# Side-chain swaps in a nanobody against a Sulfuracidifex protein

The target was a dinitrogenase iron-molybdenum cofactor biosynthesis domain-containing protein from Sulfuracidifex.

Target sequence: MICTTVDKDMRIQVFSKGELMILYDPEKKEVVYKEDNVALKSKARRPEATKECIKLKADTILGAHGSFCFPSFMMGRKAGKKLIYADPGTPVFEVKGKEVTISEVLYSSFTAMKERLTEHHT

Starting nanobody (VHH) sequence: QVQLQESGGGLVQPGGSLRLSCAASGSNVSYYKMGWYRQPPGKQREWVATINVDDTIKYADSVKGRFAISRDNAKNTVYLQMNDLKPEDTAVYYCNAKRLDRESWGQGTQVTVSS

The predicted pose of the binder on its target:
Amino acid sequence: MICTTVDKDMRIQVFSKGELMILYDPEKKEVVYKEDNVALKSKARRPEATKECIKLKADTILGAHGSFCFPSFMMGRKAGKKLIYADPGTPVFEVKGKEVTISEVLYSSFTAMKERLTEHHT
Amino acid sequence: QVQLQESGGGLVQPGGSLRLSCAASGSNVSYYKMGWYRQPPGKQREWVATINVDDTIKYADSVKGRFAISRDNAKNTVYLQMNDLKPEDTAVYYCNAKRLDRESWGQGTQVTVSS
């Protein structure tokens, strides 16, 4: 089971922006769980989304490029999860995913910092 | 725990139409794989239609082209539009909600197709 965040059209979005959290079965090409992404109400959106995926007992966590900041990466690794990423906007039914690398973690961490510096509350 | 209440059943002549409603409370229908099942008199309960959380819809062969399942998230309600009804569609119709390993059923609504 793959846990990820998507928009309403089931396209992968970064953890800090995806409206919905889902569990996806890639063998059956079927979404088996859907809920509002509660992490969007958190001050630490990427780690909160990762925590929720772990609570859902997914074996794989998929984030759009920019999702795996350092706390999220460490949390997923300590929980024994496979961590993969793909381009934002990719339909979840078509995703292949790449293993999260250190460069992806660095990119995601700087992106998270930039978001926090420019964030306005809703 | 989602709770389900069906309505809209009744007596109708062959060739007629009915629209069943399944009102949900306690949770959002968009989170569930929603389905309609029916139990004809003296027979086992059988599957009719499902709408998945990703909006994929499937029908039993016996109702394909005549029945339409839909979901209205704003009203937290699932519908079954039944057209061109036949006597063999006579059954108690049940709404079902599935989420992972959990399953909830409504109480059922009677549909009778008779002259």

The site centred on target strand residues K29 to D36, where charged side chains mix with the hydrophobic V31, V32 and Y33. Target L20 and L23 (strand), M10 (loop) and F93 (helix) completed it. Numbering runs sequentially along each chain and follows no antibody scheme.

All structures and binding effects described here were computed, not measured in a lab. Each design was made from, and compared with, the best one so far, called the reference.

## 1. R99H

R99H, in the binder's CDR3, came out behind the starting design in the prediction. The arginine had rested against target Y33, hydrogen-bonded to it and formed a salt bridge with target E35. Histidine is shorter and mostly neutral, so it probably could not serve both partners, although the variant gave no reliable pose to check.

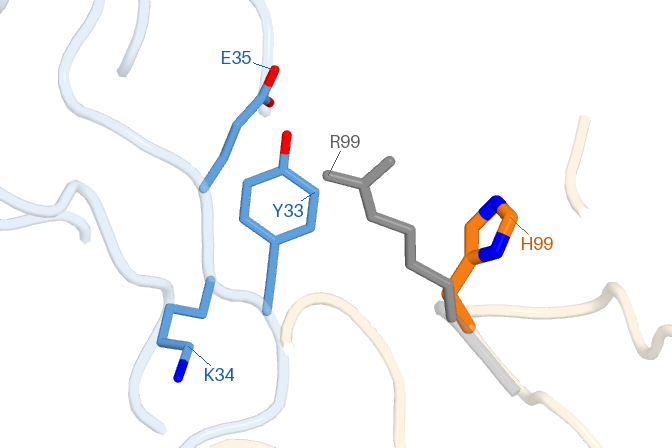
R99H overlaid on the reference pose, with the old side chain in gray, the new one in orange and target Y33, K34 and E35 in blue. Only one of the repeated predictions is pictured each time, with dashes for its possible hydrogen bonds; the description keeps to bonds found in a majority of the models.

## 2. Y31F

Predicted affinity increased with Y31F in CDR1, and this design became the reference. Both rings lay against target K34 and E35, so the contacts did not explain the gain. One possibility is that the tyrosine hydroxyl, which had no hydrogen bond to the target, was costly to shield from water.

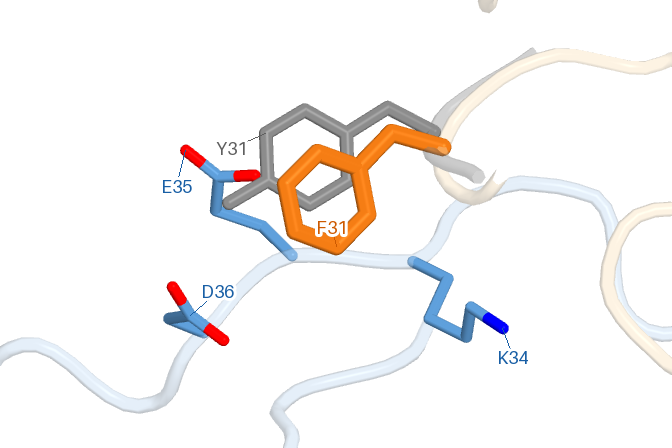
Y31F beside target K34, E35 and D36.

## 3. K33E

The CDR1 swap K33E was predicted to impair binding and was dropped. Binder K33 had formed a salt bridge with target E30. The variant could not be placed with confidence, but reversing the charge would be expected to turn that attraction into repulsion.

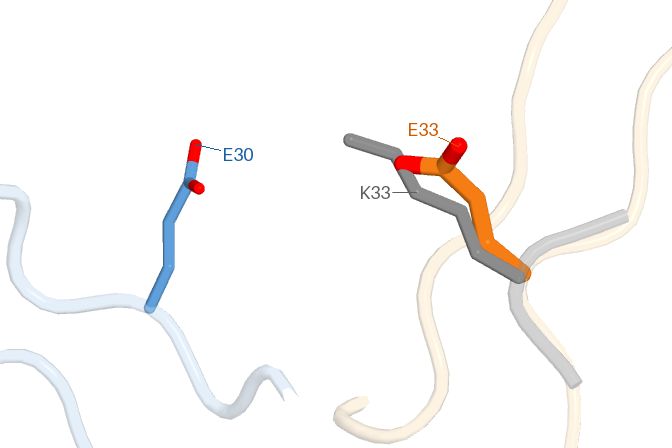
K33E beside target E30.

## 4. F31L/R99G

Together, F31L and R99G were predicted to destabilize the complex severely, and neither was kept. In the reference, binder F31 leaned on target K34 and E35, while binder R99 lay against target Y33, hydrogen-bonded to the K34 backbone and paired with E35.

Leucine lacks the flat ring and glycine has no side chain, so both loops plausibly lost support. The damage could not be divided between the swaps, and no dependable pose emerged.

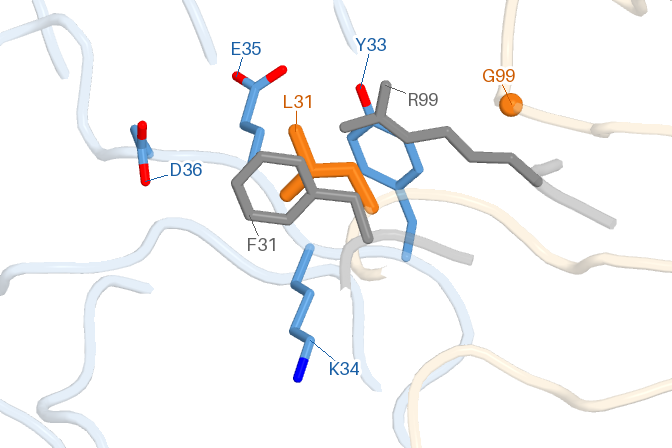
F31L/R99G with target Y33, K34, E35 and D36.

## 5. D54M

Predicted affinity decreased with D54M in CDR2, so the aspartate stayed. It had hydrogen-bonded to the backbone of target V31 and touched target V31 and F93. Those hydrophobic neighbours might seem to suit methionine, but it is a poor hydrogen-bonding partner. The variant's placement was uncertain, so it remained an inference that the polar contact mattered more than added hydrophobicity.

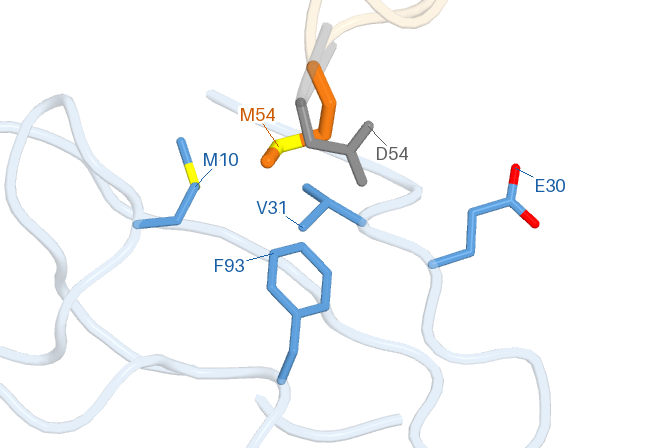
D54M among target M10, E30, V31 and F93.

## 6. F31R/L100F

F31R/L100F came out far behind in the prediction and was discarded. Binder F31 had covered target K34 and E35, and binder L100 in CDR3 had sat against target Y33. Arginine might have been repelled by target K34, and a rigid phenylalanine might not have fitted where leucine did. With no trustworthy pose and neither swap tested alone, either could have been responsible.

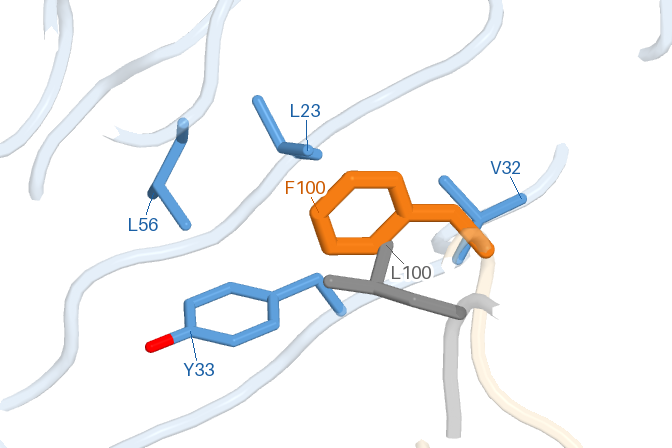
L100F with target L23, V32, Y33 and L56.

## 7. L100T

L100T was predicted to be harmful, and the reference kept its leucine. The model did not settle on a binding mode for the variant. Threonine is shorter, more polar and branched close to the backbone, so it probably made a poorer hydrophobic partner for the ring of target Y33.

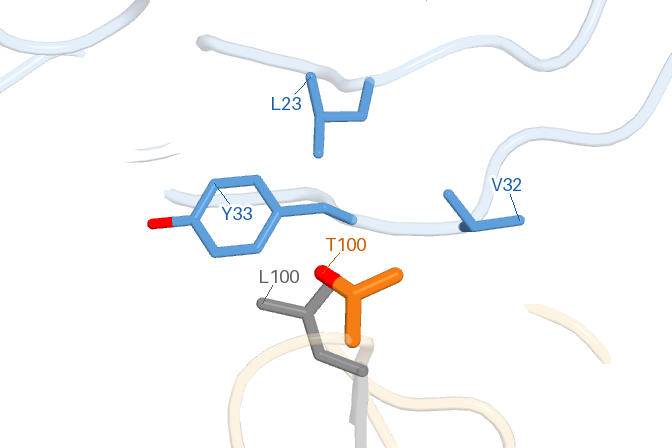
L100T near target L23, V32 and Y33.

## 8. S30A

S30A in CDR1 was predicted to be harmless but brought no clear gain, so it was not carried forward. Binder S30 had hydrogen-bonded to target K34 through its own backbone, and alanine kept that bond, which suggested that the serine hydroxyl was dispensable. Elsewhere, binder D54 picked up a contact with target M10.

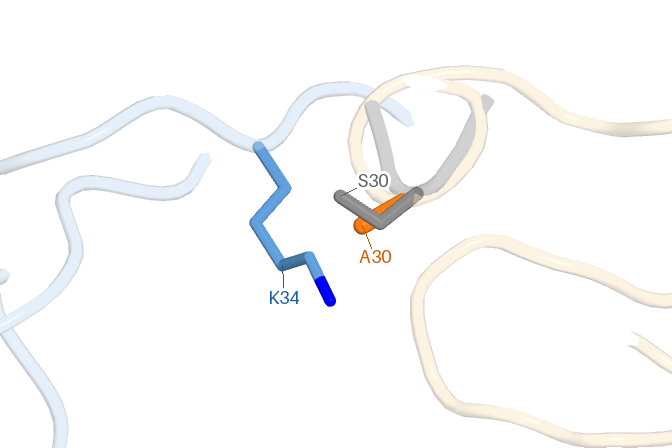
S30A beside target K34.

## 9. S30D/V53M

The pair S30D/V53M was predicted to stabilize the complex and joined Y31F in the new reference. Binder D30 formed a salt bridge with target K34 in place of the earlier backbone hydrogen bond. In CDR2, V53 had touched target V31 and K34, whereas M53 stretched along V31, V32, Y33 and K34 and kept its backbone hydrogen bond to K34. Binder L100 also gained packing and a backbone-to-backbone hydrogen bond with target V32.

Both a complementary charge and a longer, flexible hydrophobic side chain made chemical sense here, but no design separated their contributions.

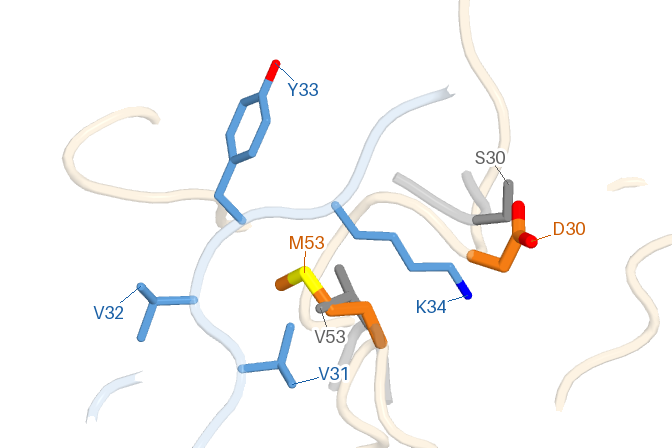
S30D/V53M along target V31, V32, Y33 and K34.

## 10. F31Y/N52E

Predicted affinity decreased sharply with F31Y/N52E, leaving the reference in place. Binder F31 had rested on target K34 and E35, and binder N52 in CDR2 had hydrogen-bonded to the backbone of target V31. One swap restored a hydroxyl and the other added a negative charge. The modelled arrangement was unreliable, and this design alone could not show which mattered.

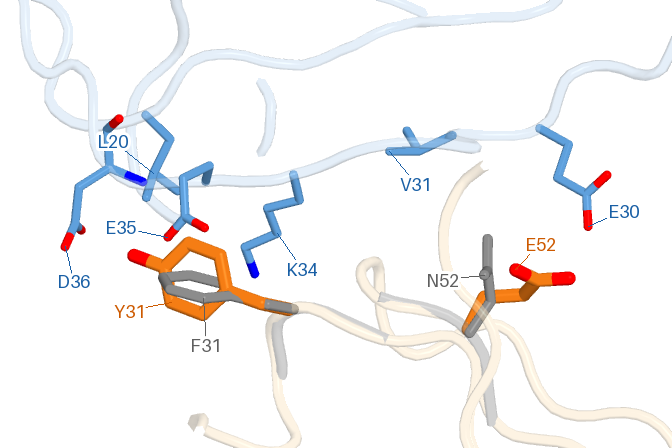
F31Y/N52E overlaid on the reference pose, with target L20, E30, V31, K34, E35 and D36.

## 11. N52E

On its own, N52E was predicted to impair binding severely and was rejected. It was therefore enough to account for a large drop like that of design 10.

Asparagine's amide can donate a hydrogen bond to a backbone carbonyl such as that of target V31, and a carboxylate cannot. Glutamate would also have brought extra length and negative charge near target E30 and binder D54. Without a convincing pose, these remained possible causes.

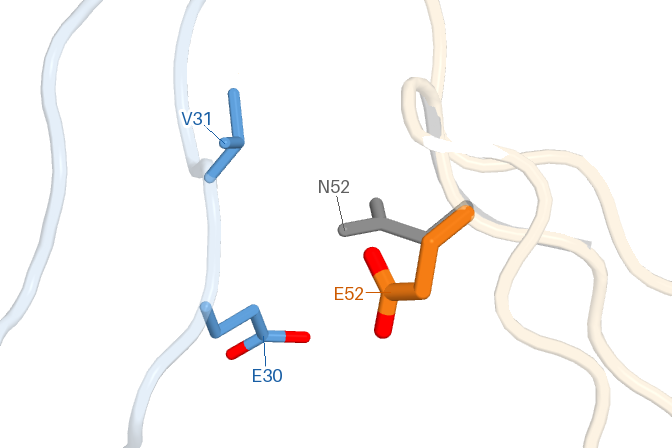
N52E overlaid on the reference pose, beside target E30 and V31.

## 12. F31Y

F31Y alone left predicted affinity about the same, so F31 was retained. Tyrosine kept the contacts with target K34 and E35, reached target L20 and D36, and hydrogen-bonded to D36. Meanwhile, binder L100 lost its packing against target V32.

Phenylalanine had been preferred in design 2, before S30D/V53M. Here the hydroxyl had a partner, which may have offset the cost of burying it. A preference seen in one background need not carry over to another.

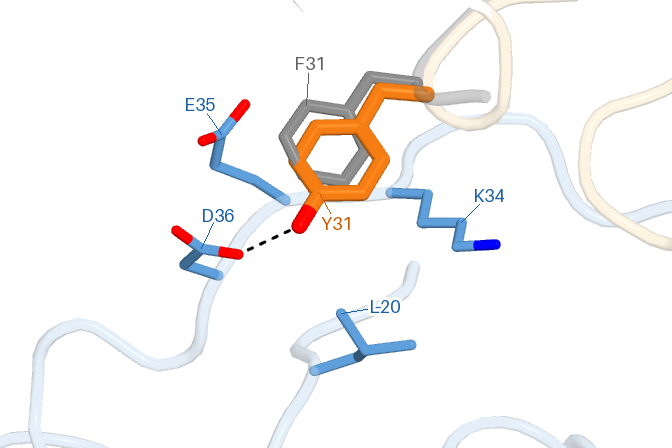
F31Y with target L20, K34, E35 and D36.

## 13. D54Q

D54Q came out ahead in the prediction and became the reference. Like aspartate, glutamine hydrogen-bonded to the backbone of target V31 and touched V31 and F93. It added a hydrogen bond to the backbone of target K29 and packing against target E30. Its longer reach and donor amide probably suited this strand, and removing a negative charge near E30 may also have helped.

Elsewhere, binder F31 gained contact with target L20. The hydrogen bonds from binder N52 to target V31 and from the binder M53 backbone to target K34 disappeared, so neither seemed essential in this setting.

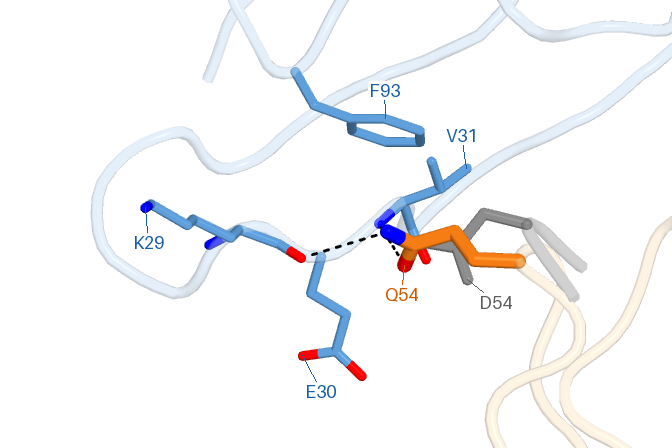
D54Q with target K29, E30, V31 and F93.

## 14. Q54I

Q54I was predicted to be very harmful, and glutamine stayed. No pose could be assigned with confidence, but an isoleucine side chain cannot reproduce glutamine's hydrogen bonds to the backbone of target K29 and V31. As with methionine in design 5, hydrophobicity near target F93 appeared to be no substitute.

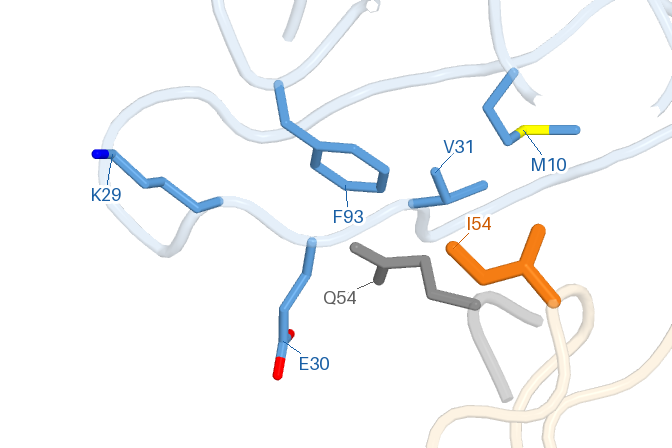
Q54I among target M10, K29, E30, V31 and F93.

## 15. Q54Y

With Q54Y, predicted affinity decreased steeply, and the swap was set aside. Tyrosine can form hydrogen bonds, but its hydroxyl sits at the end of a large, rigid ring. It probably could not meet the backbone of target K29 and V31 as glutamine had, though the variant's own contacts were unresolved.

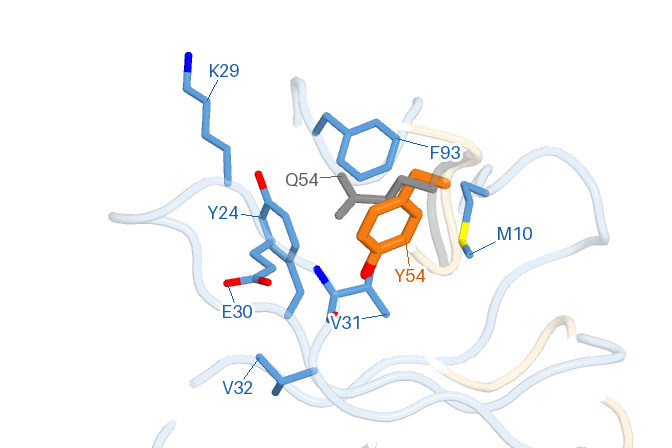
Q54Y overlaid on the reference pose, with target M10, Y24, K29, E30, V31, V32 and F93.

## 16. M53W

M53W was predicted to destabilize the complex greatly and was not adopted. Methionine had followed the target strand from V31 to K34, and the smaller valine had also been accommodated earlier. Tryptophan's broad, stiff ring system was plausibly too bulky, but the modelling was too uncertain to show a specific clash.

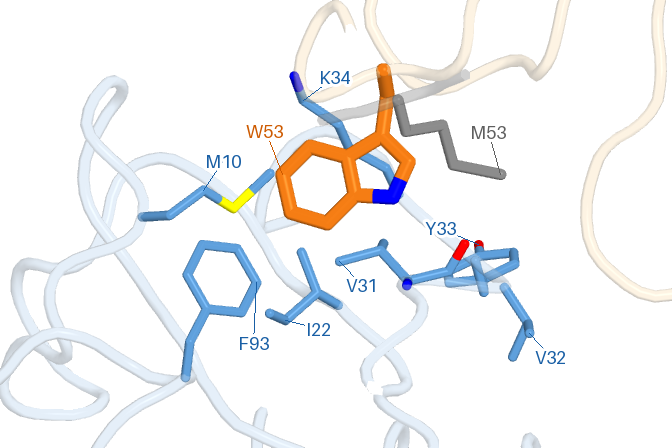
M53W overlaid on the reference pose, with target M10, I22, V31, V32, Y33, K34 and F93.

## The resulting nanobody

Design 13 was the best overall, carrying S30D/Y31F/V53M/D54Q. It came out far ahead of the starting nanobody in the prediction, and its interface was modelled with confidence.

Final sequence: QVQLQESGGGLVQPGGSLRLSCAASGSNVDFYKMGWYRQPPGKQREWVATINMQDTIKYADSVKGRFAISRDNAKNTVYLQMNDLKPEDTAVYYCNAKRLDRESWGQGTQVTVSS

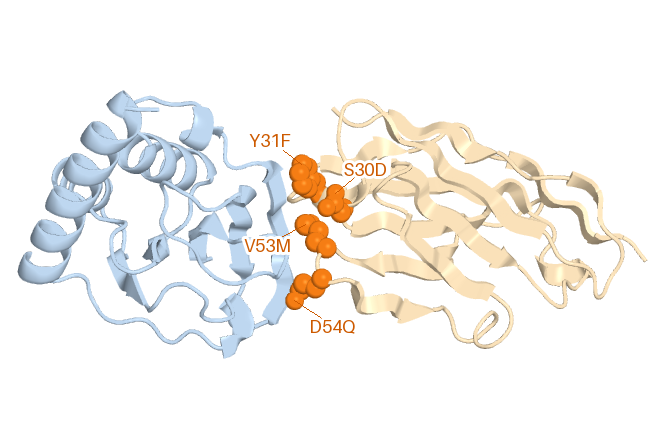
The whole final complex, with the target in pale blue, the binder in pale orange and the side chains changed by S30D/Y31F/V53M/D54Q as orange spheres.

## What this target wants from a binder

The predictions favored a binder that matched the charges along the target's K29 to D36 stretch. Binder K33 paired with target E30, binder R99 with target E35, and binder D30 with target K34. Arginine at 99 also supplied packing against target Y33 and a hydrogen bond to the K34 backbone.

Around those charges, the predictions favored hydrophobic side chains of the right shape. On the binder, that meant an aromatic ring at 31 (phenylalanine, with tyrosine comparable in a later background), leucine at 100 against target V32 and Y33, and flexible methionine at 53. The predicted benefit of M53 and D30 was seen only as a pair. At binder position 54, the preference was for a neutral amide long enough to reach the backbone of target K29 and V31.

The predictions argued against glutamate at binder positions 33 and 52, where lysine and asparagine fared better. They also disfavored hydrophobic or aromatic residues at 54, tryptophan at 53, histidine at 99 and threonine at 100, along with the combinations F31L/R99G and F31R/L100F.